The target is bacterioferritin from Pseudomonadota.

Target sequence: MLDISTKQKGVPAMQGDQKVIEYLNRGLKMELTAINQYFLHSRLAYDWGYDVLGAKEYEESIDEMRHADEFMQRILFLGGLPNLQELEKLNIGENVREMFQADLAGEQASLELYREAAAYCDSVRDYASRELFIKLIGDEEGHADWLETQLELMDQLGEANYLQTLVGGASEGE

Starting minibinder sequence: SRTVSLEEFADFMRPFLGPFDPDIDEDIADMLDEIDEELGDDNGGTLTEDEFVKYSQKLMQRVAAKQ

A model of the two together, with the target as the first chain:
Amino acid sequence: MLDISTKQKGVPAMQGDQKVIEYLNRGLKMELTAINQYFLHSRLAYDWGYDVLGAKEYEESIDEMRHADEFMQRILFLGGLPNLQELEKLNIGENVREMFQADLAGEQASLELYREAAAYCDSVRDYASRELFIKLIGDEEGHADWLETQLELMDQLGEANYLQTLVGGASEGE
Amino acid sequence: SRTVSLEEFADFMRPFLGPFDPDIDEDIADMLDEIDEELGDDNGGTLTEDEFVKYSQKLMQRVAAKQ
């Protein structure tokens, strides 16, 4: 008798489009990669004495944790299975310029993916998933813009002058 | 210089994976024991970048296996 199956209780009302779920999992992979990369960059920045940068990279890692959580929640809502097992290759900079370049490249890759995913979600009328990708595009554009600005400032001011802005001051030692 | 302490690893992974693993405290403790066993006392209580990636992936895989 199948009507006593506890596994059948509360059958999910939502069965999402499988390619949308694949896009959400590809997005999750990008976010998991960013979480780890920004955390390691935060530790490196602190080790180098750039406490301002260390704090910034840590905040960015926490922001990407929020993005990963949103992807996981959406995947589960659609009846999919979040893939927590895969990362892209982490790109860890040997200096501040390389760190910004690596972070920017990752942001640009995420933006390309999320724009493609949003278009697909629209084509299958999954508007809630589309809006999630659009929200994240906005957040990632902001971070990419900040990174581009830092690289430009480094070129304009000269590296030594720019790096002084990343060192913690007396107020951090209070 | 390019290392992460075991405490920092645990403090980073807990809020990350805790929502998906009601046993996260036990799983982290088990992972820390495994790290100590595989790397030995010579690691100085720290992980290199490669080791951080390796063990964070192992922990994520264990949490995923419970889903």
């Amino acid at each position: 008798m199948l009507d006593i199956s506890t596994k059948q209780k509360g059958v999910p009302a939502m069965q999402g489009d499988q390619k949308v779920i694949e896009y959400l999992n590809r997005g999750l992979k990008m976010e998991l990669t960013a979480i780890n990369q920004y955390f390691l960059h935060s530790r490196l920045a602190y080790d180098w004495g750039y406490d301002v940068l260390g704090a910034k990279e840590y905040e960015e890692s926490i922001d990407e944790m929020r993005h990963a959580d949103e992807f996981m929640q959406r995947i589960l809502f659609l009846g999919g299975l979040p893939n927590l097992q895969e990362l892209e290759k982490l790109n860890i900079g040997e200096n501040v310029r390389e760190m910004f370049q690596a972070d920017l490249a990752g942001e640009q890759a995420s933006l390309e993916l999320y724009r493609e995913a949003a278009a697909y979600c629209d084509s299958v009328r999954d508007y809630a998933s589309r809006e999630l990708f659009i929200k994240l595009i906005g957040d990632e554009e902001g971070h990419a813009d900040w990174l581009e600005t830092q690289l430009e400032l480094m070129d304009q001011l000269g590296e030594a002058n720019y790096l002084q802005t990343l060192v913690g001051g007396a107020s951090e030692g209070e | 210089s390019r290392t992460v302490s075991l405490e920092e690893f645990a403090d980073f992974m807990r809020p990350f994976l805790g929502p998906f693993d009601p046993d996260i405290d036990e799983d982290i403790a088990d992972m820390l024991d495994e790290i100590d066993e595989e790397l030995g006392d010579d690691n100085g209580g720290t992980l290199t970048e490669d080791e951080f990636v390796k063990y964070s992936q192992k922990l994520m895989q264990r949490v995923a296996a419970k889903q």

All structures and effects described here are computed predictions, and none was measured by experiment.

Step 1. The starting design, our first baseline, has no reliable placement on the target, so its contacts are unknown. Is it true that swapping phenylalanine 16 to leucine, in the binder's first helix, would leave predicted binding unaffected?

Prediction: Yes, essentially unaffected. The variant cannot be placed reliably either, so the tie says little about this position. The swap is not kept.

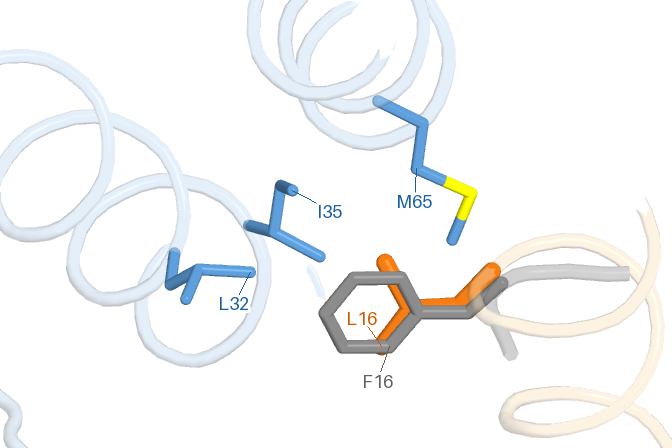
Phenylalanine 16 (gray) to leucine (orange), with target Leu32, Ile35 and Met65 in blue. Each close-up shows one of several predicted models, with close polar atoms joined by dashes; a bond that most other predictions lack is treated as absent in the text.

Step 2. Three swaps come together, again with no known contacts to lose: glutamate 8 to glutamine and phenylalanine 20 to tryptophan in the binder's first helix, and methionine 60 to phenylalanine in its third. We need a design at least as good as the baseline. Does this one clear that bar?

Prediction: Yes, it surpasses it and becomes the baseline. Binder Gln8 rests against target Arg43, and binder Phe60 against target Leu32 and Leu84. Binder Trp20 hydrogen-bonds to target Asp69 and packs against it, Met72, Gln73 and Leu76. Tryptophan's broader ring and NH donor plausibly suit this partly polar patch, but this step cannot apportion the credit.

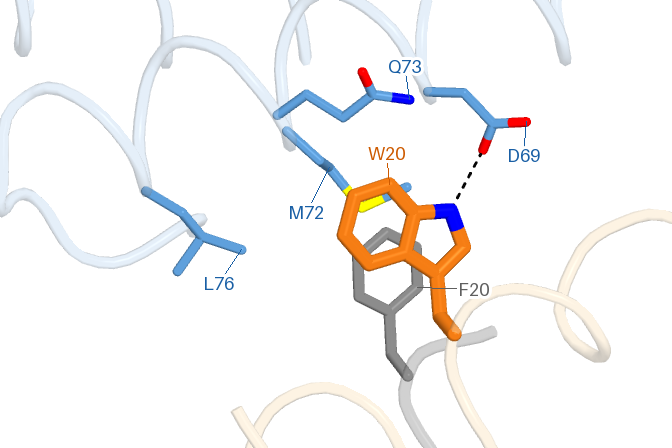
Phenylalanine 20 to tryptophan, with target Asp69, Met72, Gln73 and Leu76.

Step 3. Binder Gln57, in the third helix, hydrogen-bonds to the backbone of target Gln85 and touches target Leu87. Does swapping glutamine 57 to lysine improve complementarity at the interface?

Prediction: No, modelled binding is about unchanged, and the baseline stays. Lysine keeps the Leu87 contact, probably through its long hydrocarbon stem. The lost hydrogen bond appears dispensable.

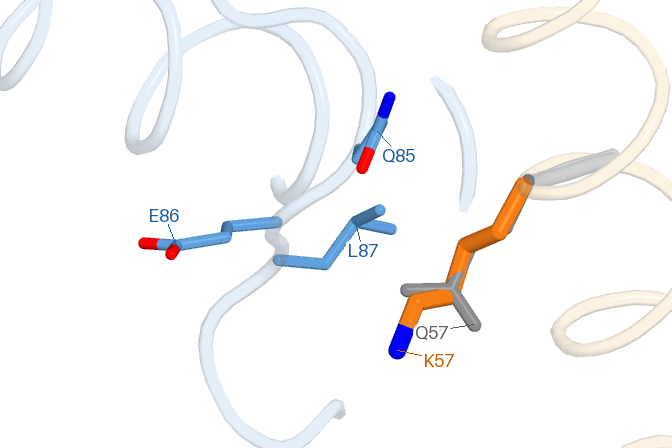
Glutamine 57 to lysine, with target Gln85, Glu86 and Leu87.

Step 4. Binder Gln61, a turn beyond Gln57, also touches target Gln85, while Arg2, in a binder loop, lies against target Leu44. Does swapping arginine 2 to valine, glutamine 57 to tyrosine and glutamine 61 to threonine compromise recognition of the target?

Prediction: Yes, predicted recognition is badly compromised, and the swaps are dropped. The binder no longer has a dependable placement. Branched or bulky side chains may fit less readily than the long, flexible originals, though no single swap can be blamed.

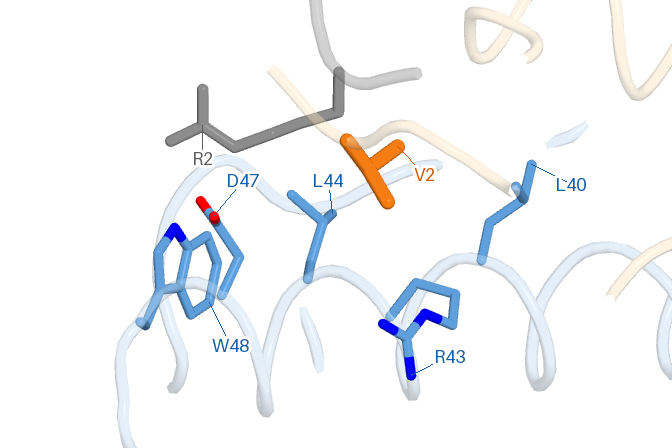
Arginine 2 to valine, with target Arg43, Leu44 and Asp47.

Step 5. In the present baseline, binder Phe16 sits against target Leu32, Ile35, Met65 and Ala68. Does swapping phenylalanine 16 to leucine undermine what this design already does well?

Prediction: Yes, severely, so Phe16 stays. No convincing binding arrangement remains, perhaps because leucine cannot cover this hydrophobic patch as a ring does. The same swap probably looked harmless in step 1 because there was no defined interface to damage.

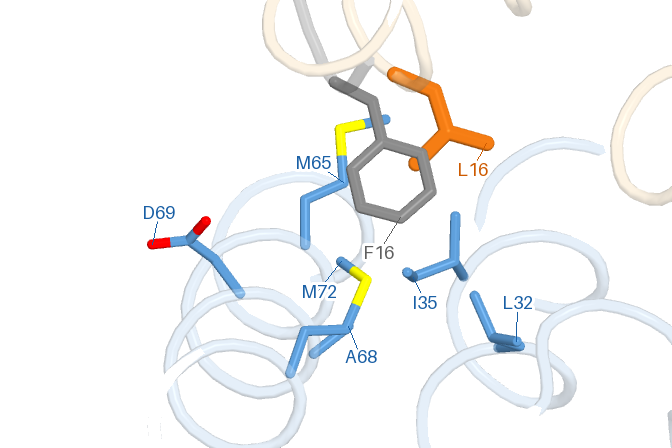
Phenylalanine 16 to leucine, with target Leu32, Ile35, Met65 and Ala68.

Step 6. Binder Trp20 meets the target around Asp69, binder Gln57 meets it at Gln85 and Leu87, and binder Phe60 at Leu32 and Leu84. Is it true that swapping tryptophan 20 to tyrosine, glutamine 57 to isoleucine and phenylalanine 60 to methionine would leave predicted binding unaffected?

Prediction: No, binding is expected to drop sharply, and the baseline stands. The variant cannot be positioned with confidence. Two hydrogen-bonding side chains change at once, which may matter, but the three effects cannot be separated here.

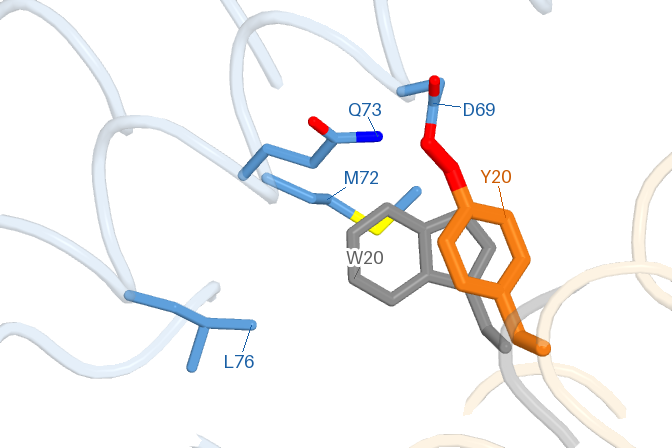
Tryptophan 20 to tyrosine, with target Asp69, Met72, Gln73 and Leu76.

Step 7. Binder Phe12, in the first helix, covers target Ile35, Phe39 and Met65. In the third, binder Phe52 covers target Asn36, Phe39 and Leu40, and binder Phe60 covers target Leu32 and Leu84. Does swapping phenylalanine 12 to leucine, phenylalanine 52 to methionine and phenylalanine 60 to proline give a design at least as good as the baseline?

Prediction: No, it falls far short and is set aside, with no trustworthy contacts to inspect. Removing three rings likely strips away hydrophobic packing, and proline may also distort the helix.

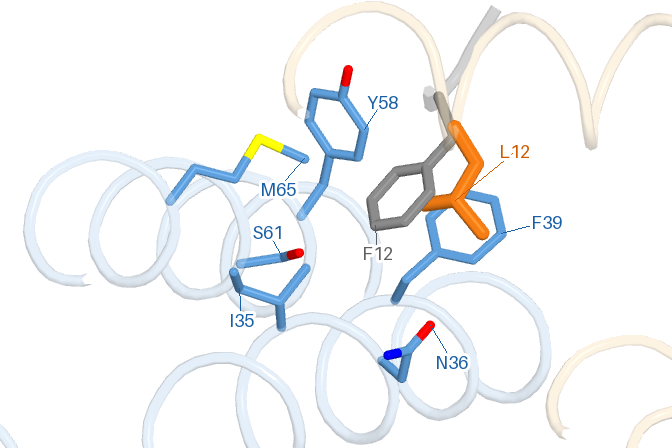
Phenylalanine 12 to leucine, with the variant laid onto the earlier design's pose beside target Ile35, Asn36, Phe39 and Met65.

Step 8. Binder Glu49, in the third helix, lies against target Leu40 and Ile92. Does swapping glutamate 49 to phenylalanine improve complementarity?

Prediction: Yes, computed binding improves, and this becomes the baseline. Phe49 keeps both contacts and adds target Leu44, which binder Arg2 stops touching. A nonpolar ring likely suits these three aliphatic side chains better than a carboxylate, which is costly to shield from water.

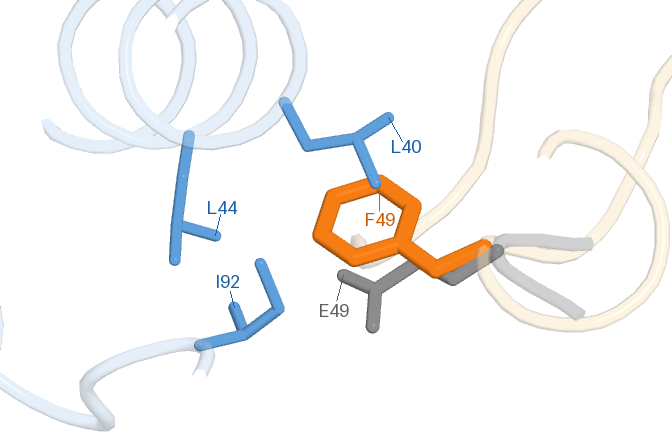
Glutamate 49 to phenylalanine, with target Leu40, Leu44 and Ile92.

Step 9. Binder Trp20 still hydrogen-bonds to target Asp69 and lies across it, Met72, Gln73 and Leu76. Does swapping tryptophan 20 to phenylalanine compromise recognition?

Prediction: Yes, modelled recognition suffers greatly, so Trp20 stays. Phenylalanine touches only target Asp69 and Met72 and has no donor for the hydrogen bond. This isolated reversal suggests that tryptophan contributed to the gain in step 2.

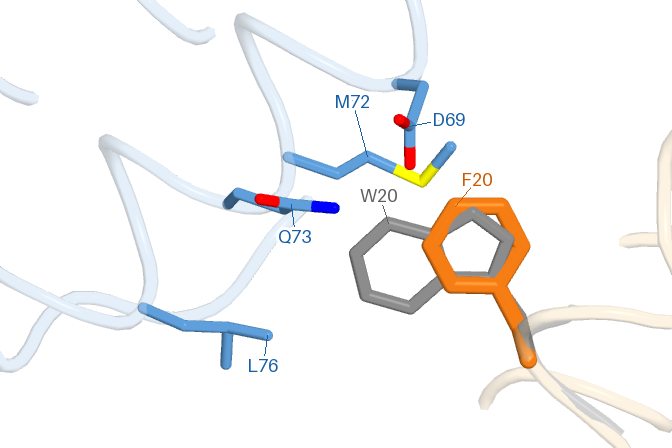
Tryptophan 20 to phenylalanine, with target Asp69, Met72, Gln73 and Leu76.

Step 10. Starting from those same Trp20 contacts, does swapping tryptophan 20 to tyrosine on its own undermine what the baseline does well?

Prediction: Yes, by a wide margin, and the swap is discarded. Tyrosine hydrogen-bonds to target Asp69 but packs only against target Met72. A donor alone is apparently not enough, which points to the size and shape of tryptophan's double ring.

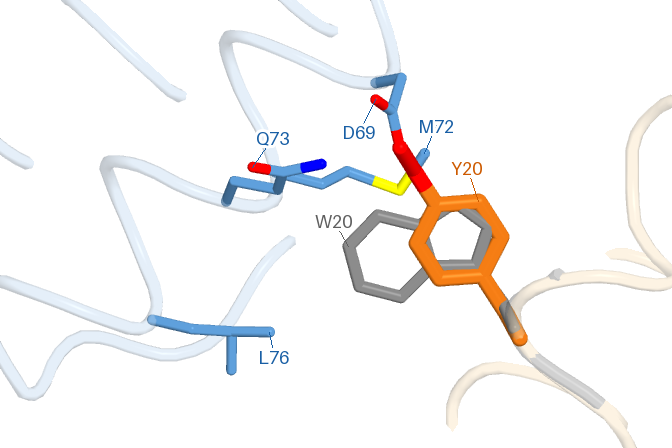
Tryptophan 20 to tyrosine, beside target Asp69, Met72, Gln73 and Leu76.

Step 11. Binder Ser56, in the third helix, hydrogen-bonds to target Asn36. Is it true that swapping serine 56 to phenylalanine would leave predicted binding unaffected?

Prediction: No, binding is predicted to fall steeply, and Ser56 stays. The binder loses its well-defined position on the target. Phenylalanine cannot make the hydrogen bond and is probably too large for a spot where the two proteins approach closely.

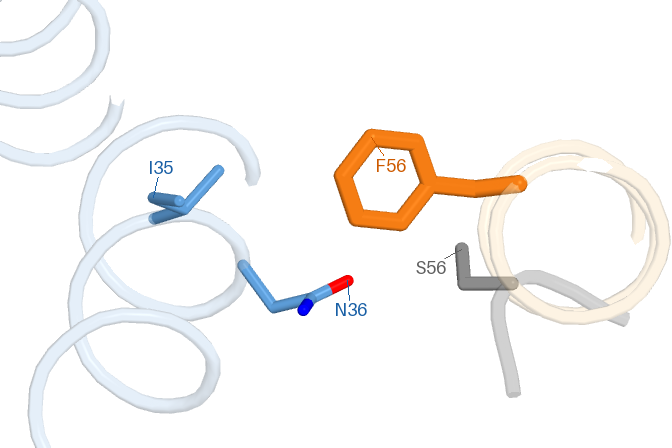
Serine 56 to phenylalanine, with target Ile35 and Asn36.

Step 12. Binder Phe60 rests against target Leu32 and Leu84. Does swapping phenylalanine 60 to methionine improve complementarity?

Prediction: Yes, modelled binding improves, and the baseline takes back its original methionine. Met60 touches target Leu87 instead. Elsewhere, binder Phe12 gains target Asn36, while binder Phe16 and Trp20 lose target Ala68 and Gln73, respectively. These contacts do not clearly explain the gain, though a flexible side chain may let the surfaces settle together better. In hindsight, Phe60 may have been merely a passenger in step 2.

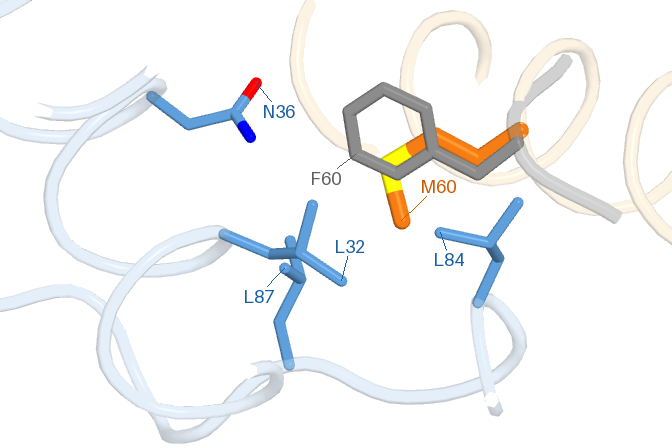
Phenylalanine 60 to methionine, with target Leu32, Asn36, Leu84 and Leu87.

Step 13. Binder Trp20 now packs against target Asp69 and Met72, without the hydrogen bond. We again need a design that at least matches the baseline. Does swapping tryptophan 20 to glutamine clear that bar?

Prediction: No, it falls well short and is not kept. Glutamine reaches only target Met72. Its small, polar amide is probably a poor substitute for a broad ring.

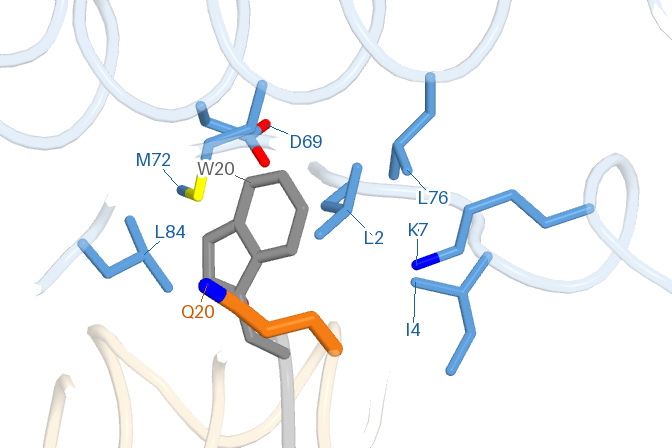
Tryptophan 20 to glutamine, with target residues including Asp69, Met72, Leu76 and Leu84.

Step 14. Binder Phe49 spans target Leu40, Leu44 and Ile92. Does swapping phenylalanine 49 to leucine compromise recognition?

Prediction: Yes, computed recognition is much poorer, so Phe49 stays. Leucine retains only target Leu44. Meanwhile, binder Phe12 loses target Asn36 and binder Trp20 regains target Gln73. Being hydrophobic seems insufficient here without the reach to span the patch.

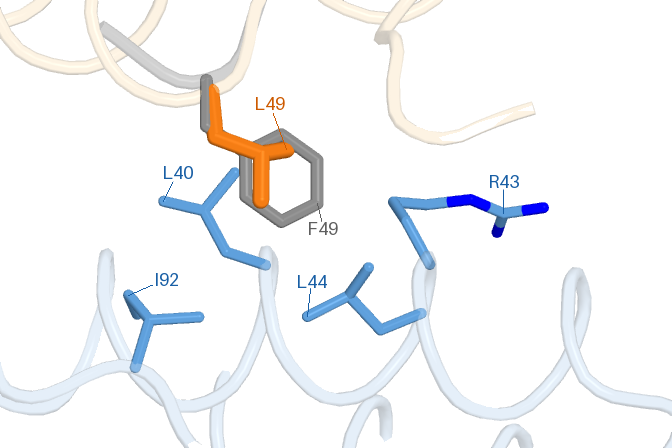
Phenylalanine 49 to leucine, with target Leu40, Arg43, Leu44 and Ile92.

Step 15. With binder Trp20 lying against target Asp69 and Met72, does swapping tryptophan 20 to aspartate undermine what the baseline does well?

Prediction: Yes, greatly, and the swap is rejected. Aspartate makes no lasting contact with the target, and binder Phe12 loses target Asn36. The short side chain gives up the ring's packing, and its negative charge may be repelled by target Asp69.

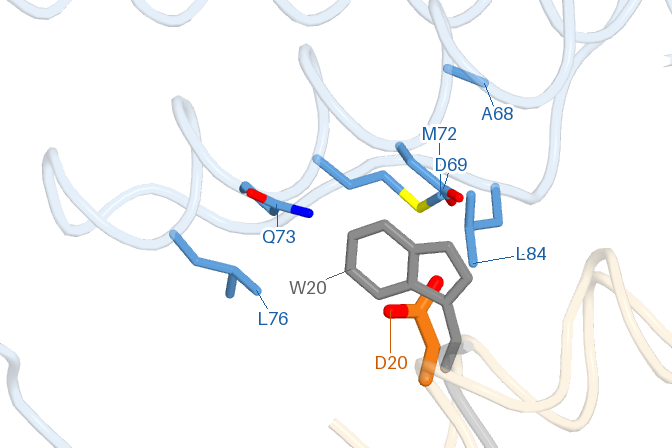
Tryptophan 20 to aspartate, with target Asp69, Met72, Gln73 and Leu76.

The best design overall comes from step 12. It is predicted to bind far better than the start, with a confidently modelled interface. It carries three swaps: glutamate 8 to glutamine, phenylalanine 20 to tryptophan and glutamate 49 to phenylalanine.

Final sequence: SRTVSLEQFADFMRPFLGPWDPDIDEDIADMLDEIDEELGDDNGGTLTFDEFVKYSQKLMQRVAAKQ

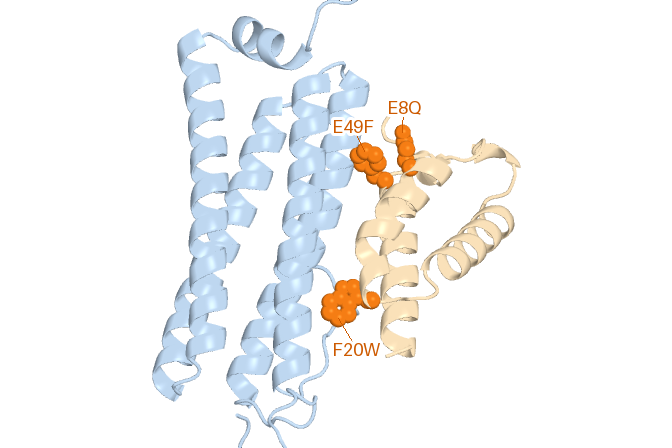
The whole final complex, with the target in pale blue, the binder in pale orange and the side chains that differ from the start as orange spheres.

For this target, the predictions favor a binder that lays aromatic side chains from two helices across a largely hydrophobic surface. From the first helix, Phe12 and Phe16 cover the target around Leu32, Ile35, Phe39 and Met65, and Trp20 lies on target Asp69 and Met72. From the third, Phe49 spans target Leu40, Leu44 and Ile92, and Phe52 meets target Asn36, Phe39 and Leu40. Single swaps support phenylalanine at binder positions 16 and 49 and tryptophan at 20. The case for Phe12 and Phe52 rests on their contacts and one combined change.

Around those rings, the predictions favor a small hydrogen-bonding residue at binder position 56, facing target Asn36, and methionine over phenylalanine at 60. Position 57 accepts glutamine or lysine against target Leu87. At the edges, binder Ser1, Arg2, Val4, Gln61 and Ala64 meet target Asp47, Leu44, Phe39, Gln85 and Leu84, respectively, although none is tested alone. Binder Gln8 makes no contact in the final model, and its value is unknown.

The changes to avoid, by these predictions, are leucine at binder position 16, leucine or glutamate at 49, a bulky ring at 56, and a smaller side chain at 20, whether aromatic, polar or acidic.